# Fitting a nanobody to the helices of FliT

The nanobody in this design series covers a largely helical surface of FliT, a protein from Methylobacter. Hydrophobic side chains lie among acidic and other polar ones there, and all three of the nanobody's binding loops (CDR1, CDR2 and CDR3) meet this surface, along with part of its framework.

Target sequence: MHTKADQLLDLTRAMLAAAQSDDWDEFELQEQQRSAMLDVIFGNQDDMESAKLYLADAIEQLLLIDQEITALISQQRDLASQELRHLKHARQGNKAYQIAADDPL

Starting nanobody: EVQLVESGGGVVQPGRSLRLSCAASGFVILLYNMHWVRQAPGKGLEWIGNINPGGITDYNPSLKSLVTISRDDSTNTLYLQMNSLRAEDTAIYYCARAAGFLGPPAYWGKGTLVTVSS

This is the structural model for those sequences.
Amino acid sequence: MHTKADQLLDLTRAMLAAAQSDDWDEFELQEQQRSAMLDVIFGNQDDMESAKLYLADAIEQLLLIDQEITALISQQRDLASQELRHLKHARQGNKAYQIAADDPL
Amino acid sequence: EVQLVESGGGVVQPGRSLRLSCAASGFVILLYNMHWVRQAPGKGLEWIGNINPGGITDYNPSLKSLVTISRDDSTNTLYLQMNSLRAEDTAIYYCARAAGFLGPPAYWGKGTLVTVSS
Repeated sequence: MHTKADQLLDLTRAMLAAAQSDDWDEFELQEQQRSAMLDVIFGNQDDMESAKLYLADAIEQLLLIDQEITALISQQRDLASQELRHLKHARQGNKAYQIAADDPL
Repeated sequence: EVQLVESGGGVVQPGRSLRLSCAASGFVILLYNMHWVRQAPGKGLEWIGNINPGGITDYNPSLKSLVTISRDDSTNTLYLQMNSLRAEDTAIYYCARAAGFLGPPAYWGKGTLVTVSS
């Protein structure tokens, strides 16, 4: 039996593994699944505080893993930072916004 | 439903500091990439910076020495601290959430106006 806590952690570990392998297509797949699950768990404001309490240990572990993922991304950005940032934003598209000015990000 | 409500804008004298708040509802702010963006009168959008779920911030190089992004889980609130404000910092300031861990602004607040004036 997989709890919501276990599922969130499994997705987050899969995100880390994909980032470590430089497999950004797999990273995006796993991240989309995690974001969808987070929306289900926390999307109802009436239940949000109880869900945070119930999942407190899992959230703490997620945040530690998220720090490691972010450090890996920052390392790659340091090597090609501005160009990589532009490529990621262009690939994801500007859903809510078109930055018609000089630089979308 | 994702909602973002900015506050803390107003008229401020040059050289002063100001902290903007963005109250988030419908998601846990710590788990998403969050952005601050501004739009000065007659200009396009200017990205200020972001904070990732791991707590790592990144800033527009032209603003890096003047701004700090932070957040508070207990109030589900994103903050923008701005120091040494100048007339050119007059703008509408927007809080925005990405779709997930990474990515550009996808969900936007209505903005809060900051006017830097003597």

Every structure and binding outcome here is computed, not measured. Residues are numbered sequentially along each chain, not by an antibody scheme. Each trial alters the best design so far and is compared with it, and only changes that improve on it are carried forward.

## CDR2 and CDR1

The nanobody's P53, in CDR2, rests against FliT's D66. Is there any binding benefit from P53F?

Result: None. It is predicted to be a large liability. The variant cannot be placed on FliT with confidence, so its contacts are unknown. Proline is compact and restrains the backbone, and a phenylalanine may crowd the site or disturb the loop's shape.

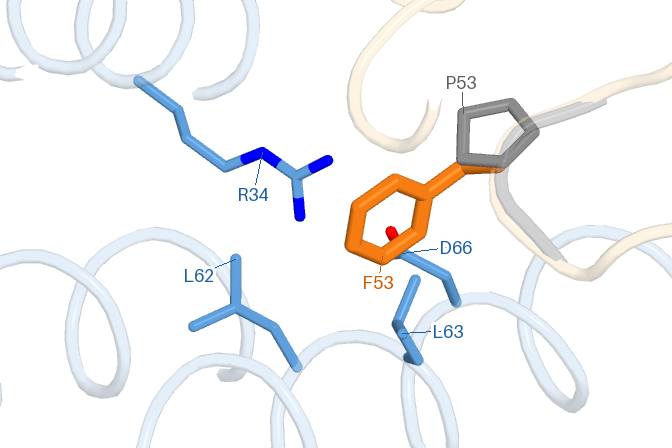
P53F laid onto the earlier design's pose, with the old side chain gray, the new one orange, and FliT's R34, L62, L63 and D66 blue. Dashes in these pictures mark polar contacts in a single prediction; some don't hold up in repeat predictions, and the text doesn't count them.

In CDR1, G26 only grazes FliT's F42, G43 and Q45. Does G26H cost us anything in binding?

Result: No, it gains predicted binding and is carried forward. The pose shifts, and H26 lies against FliT's G43 and Q45, hydrogen bonding to the backbone of both. Its own backbone also bonds to Q45. Histidine probably helps by reaching polar groups that glycine, with no side chain, leaves unused.

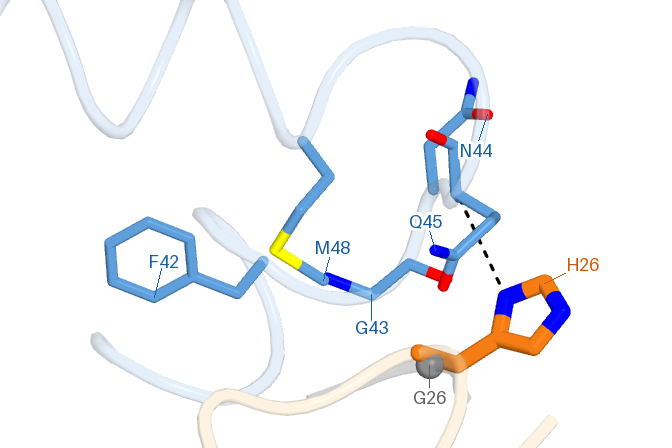
G26H beside FliT's F42, G43, N44, Q45 and M48.

## CDR3 and the CDR2 turn

In CDR3, L102 touches FliT's F27 and I73, while G103 has no lasting partner. Is L102I/G103R enhancing, neutral or detrimental for affinity?

Result: Enhancing, in the prediction, and both changes are kept. In a shifted pose, I102 meets FliT's W24, E28 and I73, and R103 brushes E28. The nanobody's L31 and F101 also gain contacts with FliT's F42 and I73, respectively. A positive charge near E28 or better overall seating could contribute, but this trial cannot divide the credit.

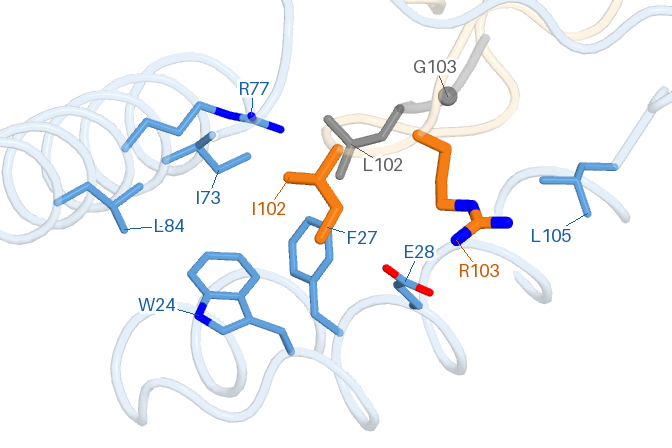
L102I/G103R with FliT's W24, F27, E28, I73 and R77.

G54 in CDR2 sits at the edge of contact with FliT's Q67, and A99 in CDR3 has no regular contact. Does binding benefit from G54L/A99L?

Result: No, the pair is a major computed liability. L54 settles against FliT's L63, Q67 and T70, and the backbone of L99 bonds to FliT's S35. But the nanobody moves, and its N52, P53 and I56 lose their packing on the target's D66 and T70. Added bulk may lever CDR2 out of place, though neither change is tested alone.

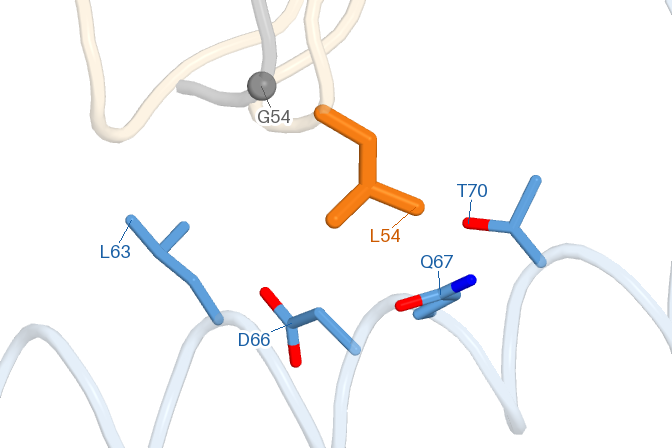
G54L among FliT's L63, D66, Q67 and T70.

G100 in CDR3 lightly touches FliT's E31. Is there a binding cost to G100R?

Result: Yes, a great deal of predicted binding is lost. R100 forms a salt bridge with FliT's E28 and lies along E31 and Q32. Meanwhile the pose changes, and the nanobody's H26 and I102 stop packing against the target's G43 and E28. The new charge pair apparently cannot repay the cost of fitting a side chain here.

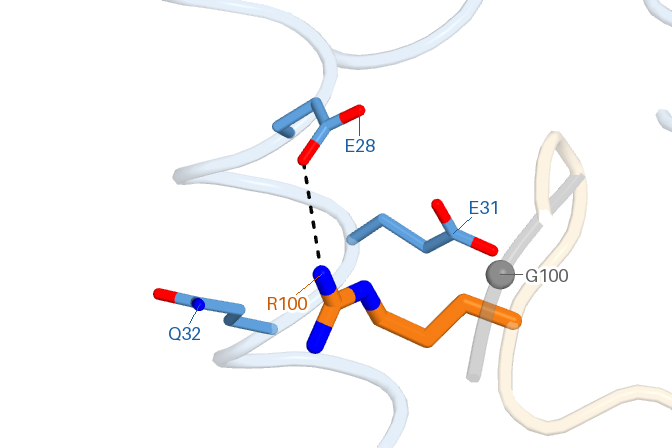
G100R next to FliT's E28, E31 and Q32.

The nanobody's F101 nestles among FliT's M15, F27, E31, D66, I69 and I73, with a backbone hydrogen bond to E31. Its loop neighbor A99 has no steady partner. How should we classify the effect of A99F/F101K on affinity?

Result: Strongly detrimental, as modelled. F99 finds no partner either, and K101 only skims FliT's I73. The pose shifts, and the nanobody's H26 and I102 each lose a contact. Giving up the packing around position 101 is a plausible cause, but the bulk added at 99 may share the blame.

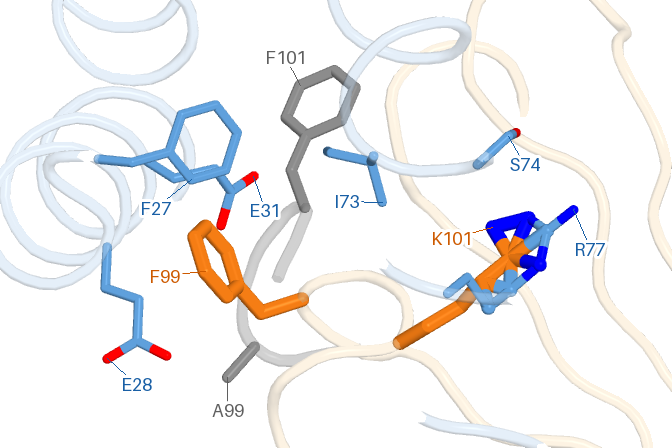
A99F/F101K, with the old binder laid onto the new pose, near FliT's F27, E28, E31, I73, S74 and R77.

R103 in CDR3 makes only glancing contact with FliT's E28. Is anything gained by going back with R103G?

Result: No predicted benefit and no harm, so R103 stays. G103 has no lasting contact. As the pose adjusts, the nanobody's L31 loses FliT's F42, and I102 loses FliT's W24 and E28. The contacts do not explain why these losses go unpunished, but the arginine looks dispensable alongside I102.

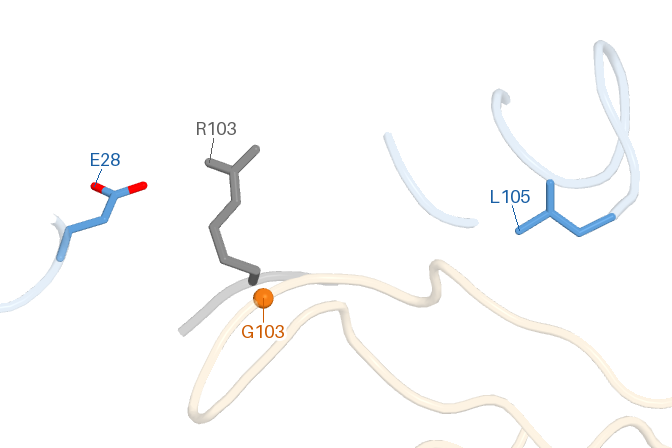
R103G with FliT's E28 and L105.

F101 still occupies its site between FliT's F27, D66 and their neighbors, while P105, farther along CDR3, makes no consistent contact. Does F101Y/P105I cost any binding?

Result: No cost. Computed binding holds about level, and the pair is not adopted. Y101 keeps the ring's contacts and adds a hydrogen bond to FliT's D66, while I105 grazes FliT's L87. The pose shifts, and I102 loses the target's I73. The site seems to accept a polar tip, although the two changes could be offsetting each other.

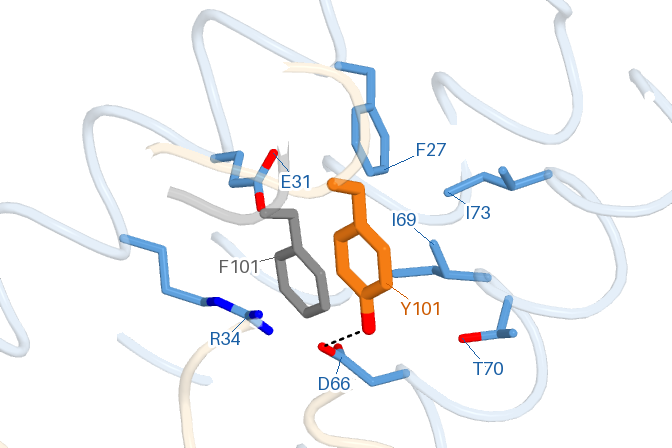
F101Y among FliT's F27, E31, R34, D66, I69, T70 and I73.

That same P105, with no steady hold on FliT, can also be changed alone. Does P105L enhance affinity, leave it alone or reduce it?

Result: It reduces predicted affinity. Leucine finds no stable contact either, and in the altered pose the nanobody's H26 no longer packs against FliT's G43. Proline may help shape CDR3, though the level outcome with F101Y/P105I suggests it is not always essential.

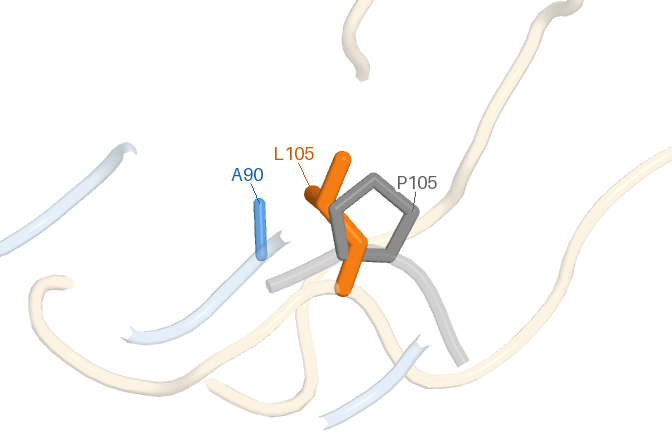
P105L near FliT's A90.

Back at G100, the nanobody just brushes FliT's E31. Is there any benefit from G100H?

Result: None. Expected binding falls sharply. H100 presses against E31 and makes a backbone hydrogen bond to it, but the pose moves and the nanobody's I102 loses FliT's W24. With arginine and histidine both faring badly, this position probably needs glycine's small size or backbone freedom.

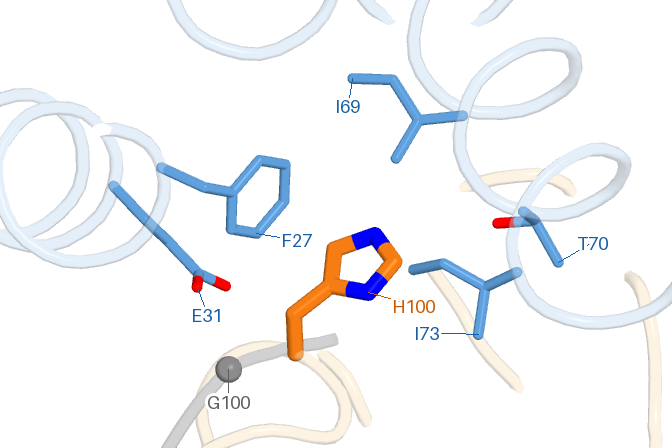
G100H with FliT's F27, E31, I69, T70 and I73.

The nanobody's I102 contacts FliT's W24, E28 and I73. Do we give up binding by restoring leucine with I102L?

Result: No, modelled binding improves, and this becomes the best design so far. In a shifted pose, L102 lies against FliT's W24, I73 and R77, although H26 loses its packing on the target's G43. Leucine branches farther from the backbone and may fit this patch better when R103 is next door. The design now differs from the G26H variant only by G103R, so the arginine appears useful beside leucine, despite being dispensable beside isoleucine.

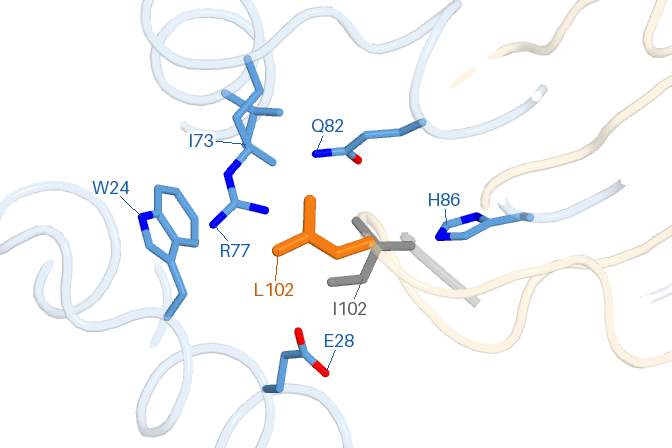
I102L beside FliT's W24, E28, I73, R77, Q82 and H86.

With L102 now resting on FliT's W24, I73 and R77, is L102N enhancing, neutral or detrimental?

Result: Detrimental to predicted affinity. N102 makes only faint contact with FliT's I73, R77 and H86, and none with W24. A small polar amide is probably a poor substitute for leucine against tryptophan and isoleucine.

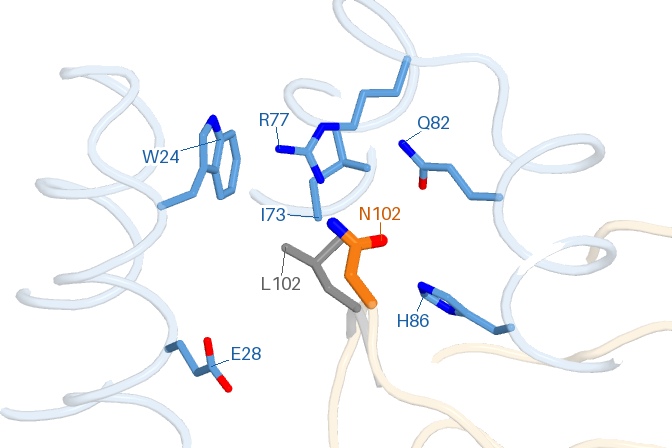
L102N with FliT's W24, I73, R77 and H86.

## The flanks of CDR2 and CDR1

D58 in CDR2 forms salt bridges with FliT's R77 and R85 in the starting design, but in the best design so far it merely grazes FliT's L79. Does D58M bring any binding benefit?

Result: No benefit and no harm are predicted, so D58 stays. M58 packs against L79, a reasonable hydrophobic match, and the framework's L45 and W108 pick up FliT's R91 and L87. These extra contacts may be too peripheral to matter.

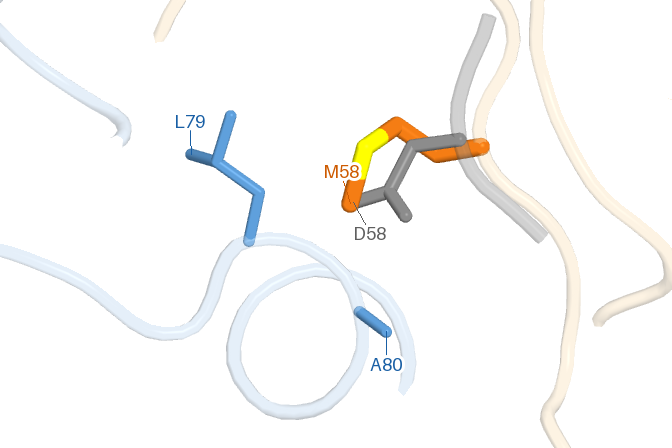
D58M next to FliT's L79 and A80.

H35 in CDR1 leans on FliT's E83. Does H35Y carry a binding cost?

Result: No, computed binding holds, but without a gain H35 stays. Y35 has no steady contact, and the pose shifts. The nanobody's H26 and F101 gain packing and R103 forms a salt bridge with FliT's E31, while the nanobody's L31, Y32 and N52 each lose an interaction. The gains and losses plausibly cancel.

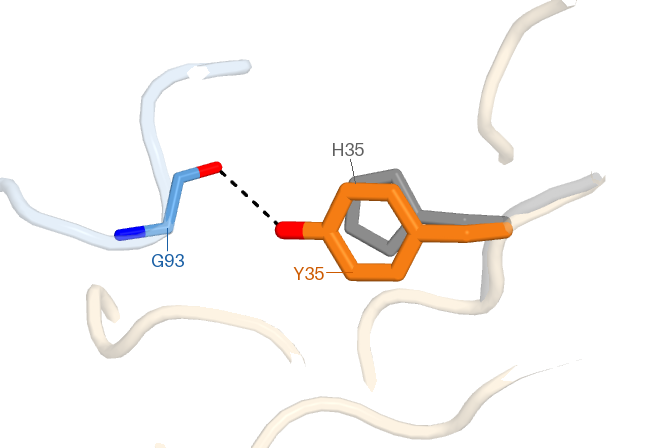
H35Y near FliT's G93, with the old binder laid onto the new pose.

## The CDR3 tip

L102 of the nanobody sits against FliT's W24, I73 and R77. How does L102Y rate for affinity: enhancing, neutral or detrimental?

Result: Detrimental, by the prediction. Y102 keeps those partners, reaches FliT's Q82 and makes a backbone hydrogen bond to H86, so the contacts do not explain the loss. Taken with the asparagine result, it suggests that a medium-sized aliphatic side chain suits this spot.

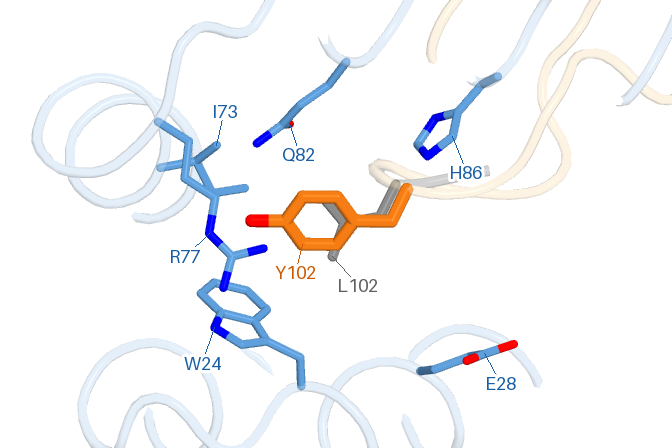
L102Y among FliT's W24, I73, R77, Q82 and H86.

The nanobody's F101 packs among FliT's M15, F27, D66, I69 and I73, and its backbone bonds to E31. Does F101R cost us binding?

Result: No, it gains predicted binding and is kept. R101 retains the backbone bond and the packing on FliT's F27 and I73. It also forms a salt bridge with D66 and both touches and hydrogen bonds to T70. Elsewhere, the nanobody's L31, Y32 and G54 gain interactions, while L102 loses the target's I73.

Arginine probably suits this mixed site because its stem can pack while its head pairs with polar groups. Lysine, tried together with A99F, makes no such network, so a positive charge does not guarantee the gain.

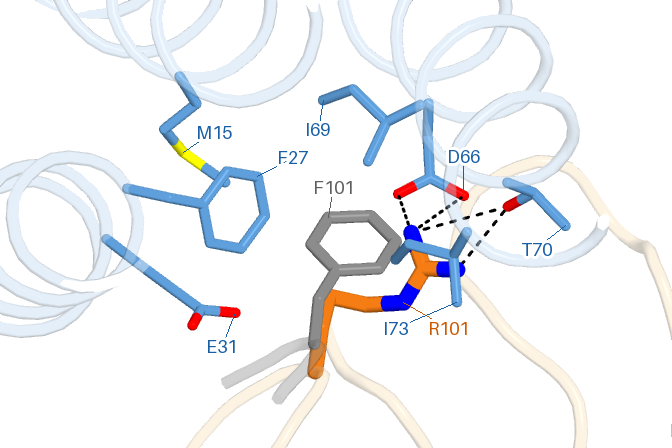
F101R among FliT's M15, F27, E31, D66, I69, T70 and I73.

## The whole interface

The best design overall carries G26H/F101R/G103R. It is predicted to bind far better than the starting nanobody, and its interface is modelled with confidence.

Final nanobody: EVQLVESGGGVVQPGRSLRLSCAASHFVILLYNMHWVRQAPGKGLEWIGNINPGGITDYNPSLKSLVTISRDDSTNTLYLQMNSLRAEDTAIYYCARAAGRLRPPAYWGKGTLVTVSS

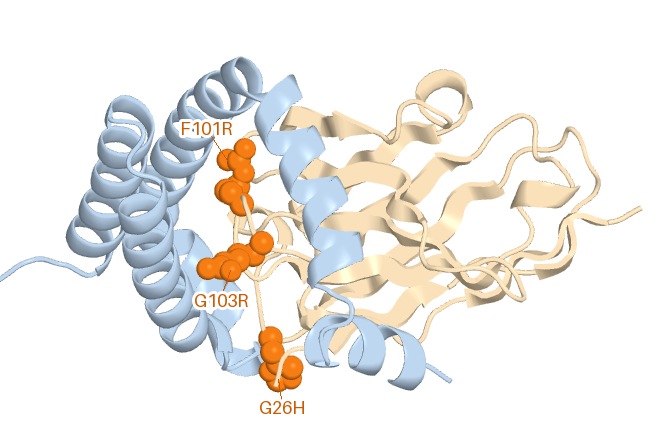
The final complex, with FliT pale blue, the nanobody pale orange, and the side chains of G26H/F101R/G103R as orange spheres.

The predictions favor a CDR3 that matches both the hydrophobic and the acidic parts of FliT. Position 101 does best with arginine, which packs on the target's F27 and I73 while pairing with D66. Position 102 does best with leucine, against the target's W24. Alongside that leucine, arginine is favored at 103, where it forms a salt bridge with FliT's E28 in the final model.

In CDR1, the predictions favor a histidine at 26 that hydrogen bonds to FliT around G43 and Q45. Other contacts come from positions that these trials leave untested. The nanobody's V28, L30 and L31 cover a hydrophobic patch that includes FliT's L38, F42 and L63, while its Y32 and R97 engage FliT's D39. In the framework, D73 pairs with the target's K52, and L45 and W108 rest on the target's Y97.

The predictions argue against large side chains at the nanobody's P53 and G100, leucines at 54 and 99 together, the A99F/F101K pair, leucine at 105, and asparagine or tyrosine at 102. Several of these add local contacts and still lower predicted binding, so a new contact is best judged together with what happens across the rest of the interface.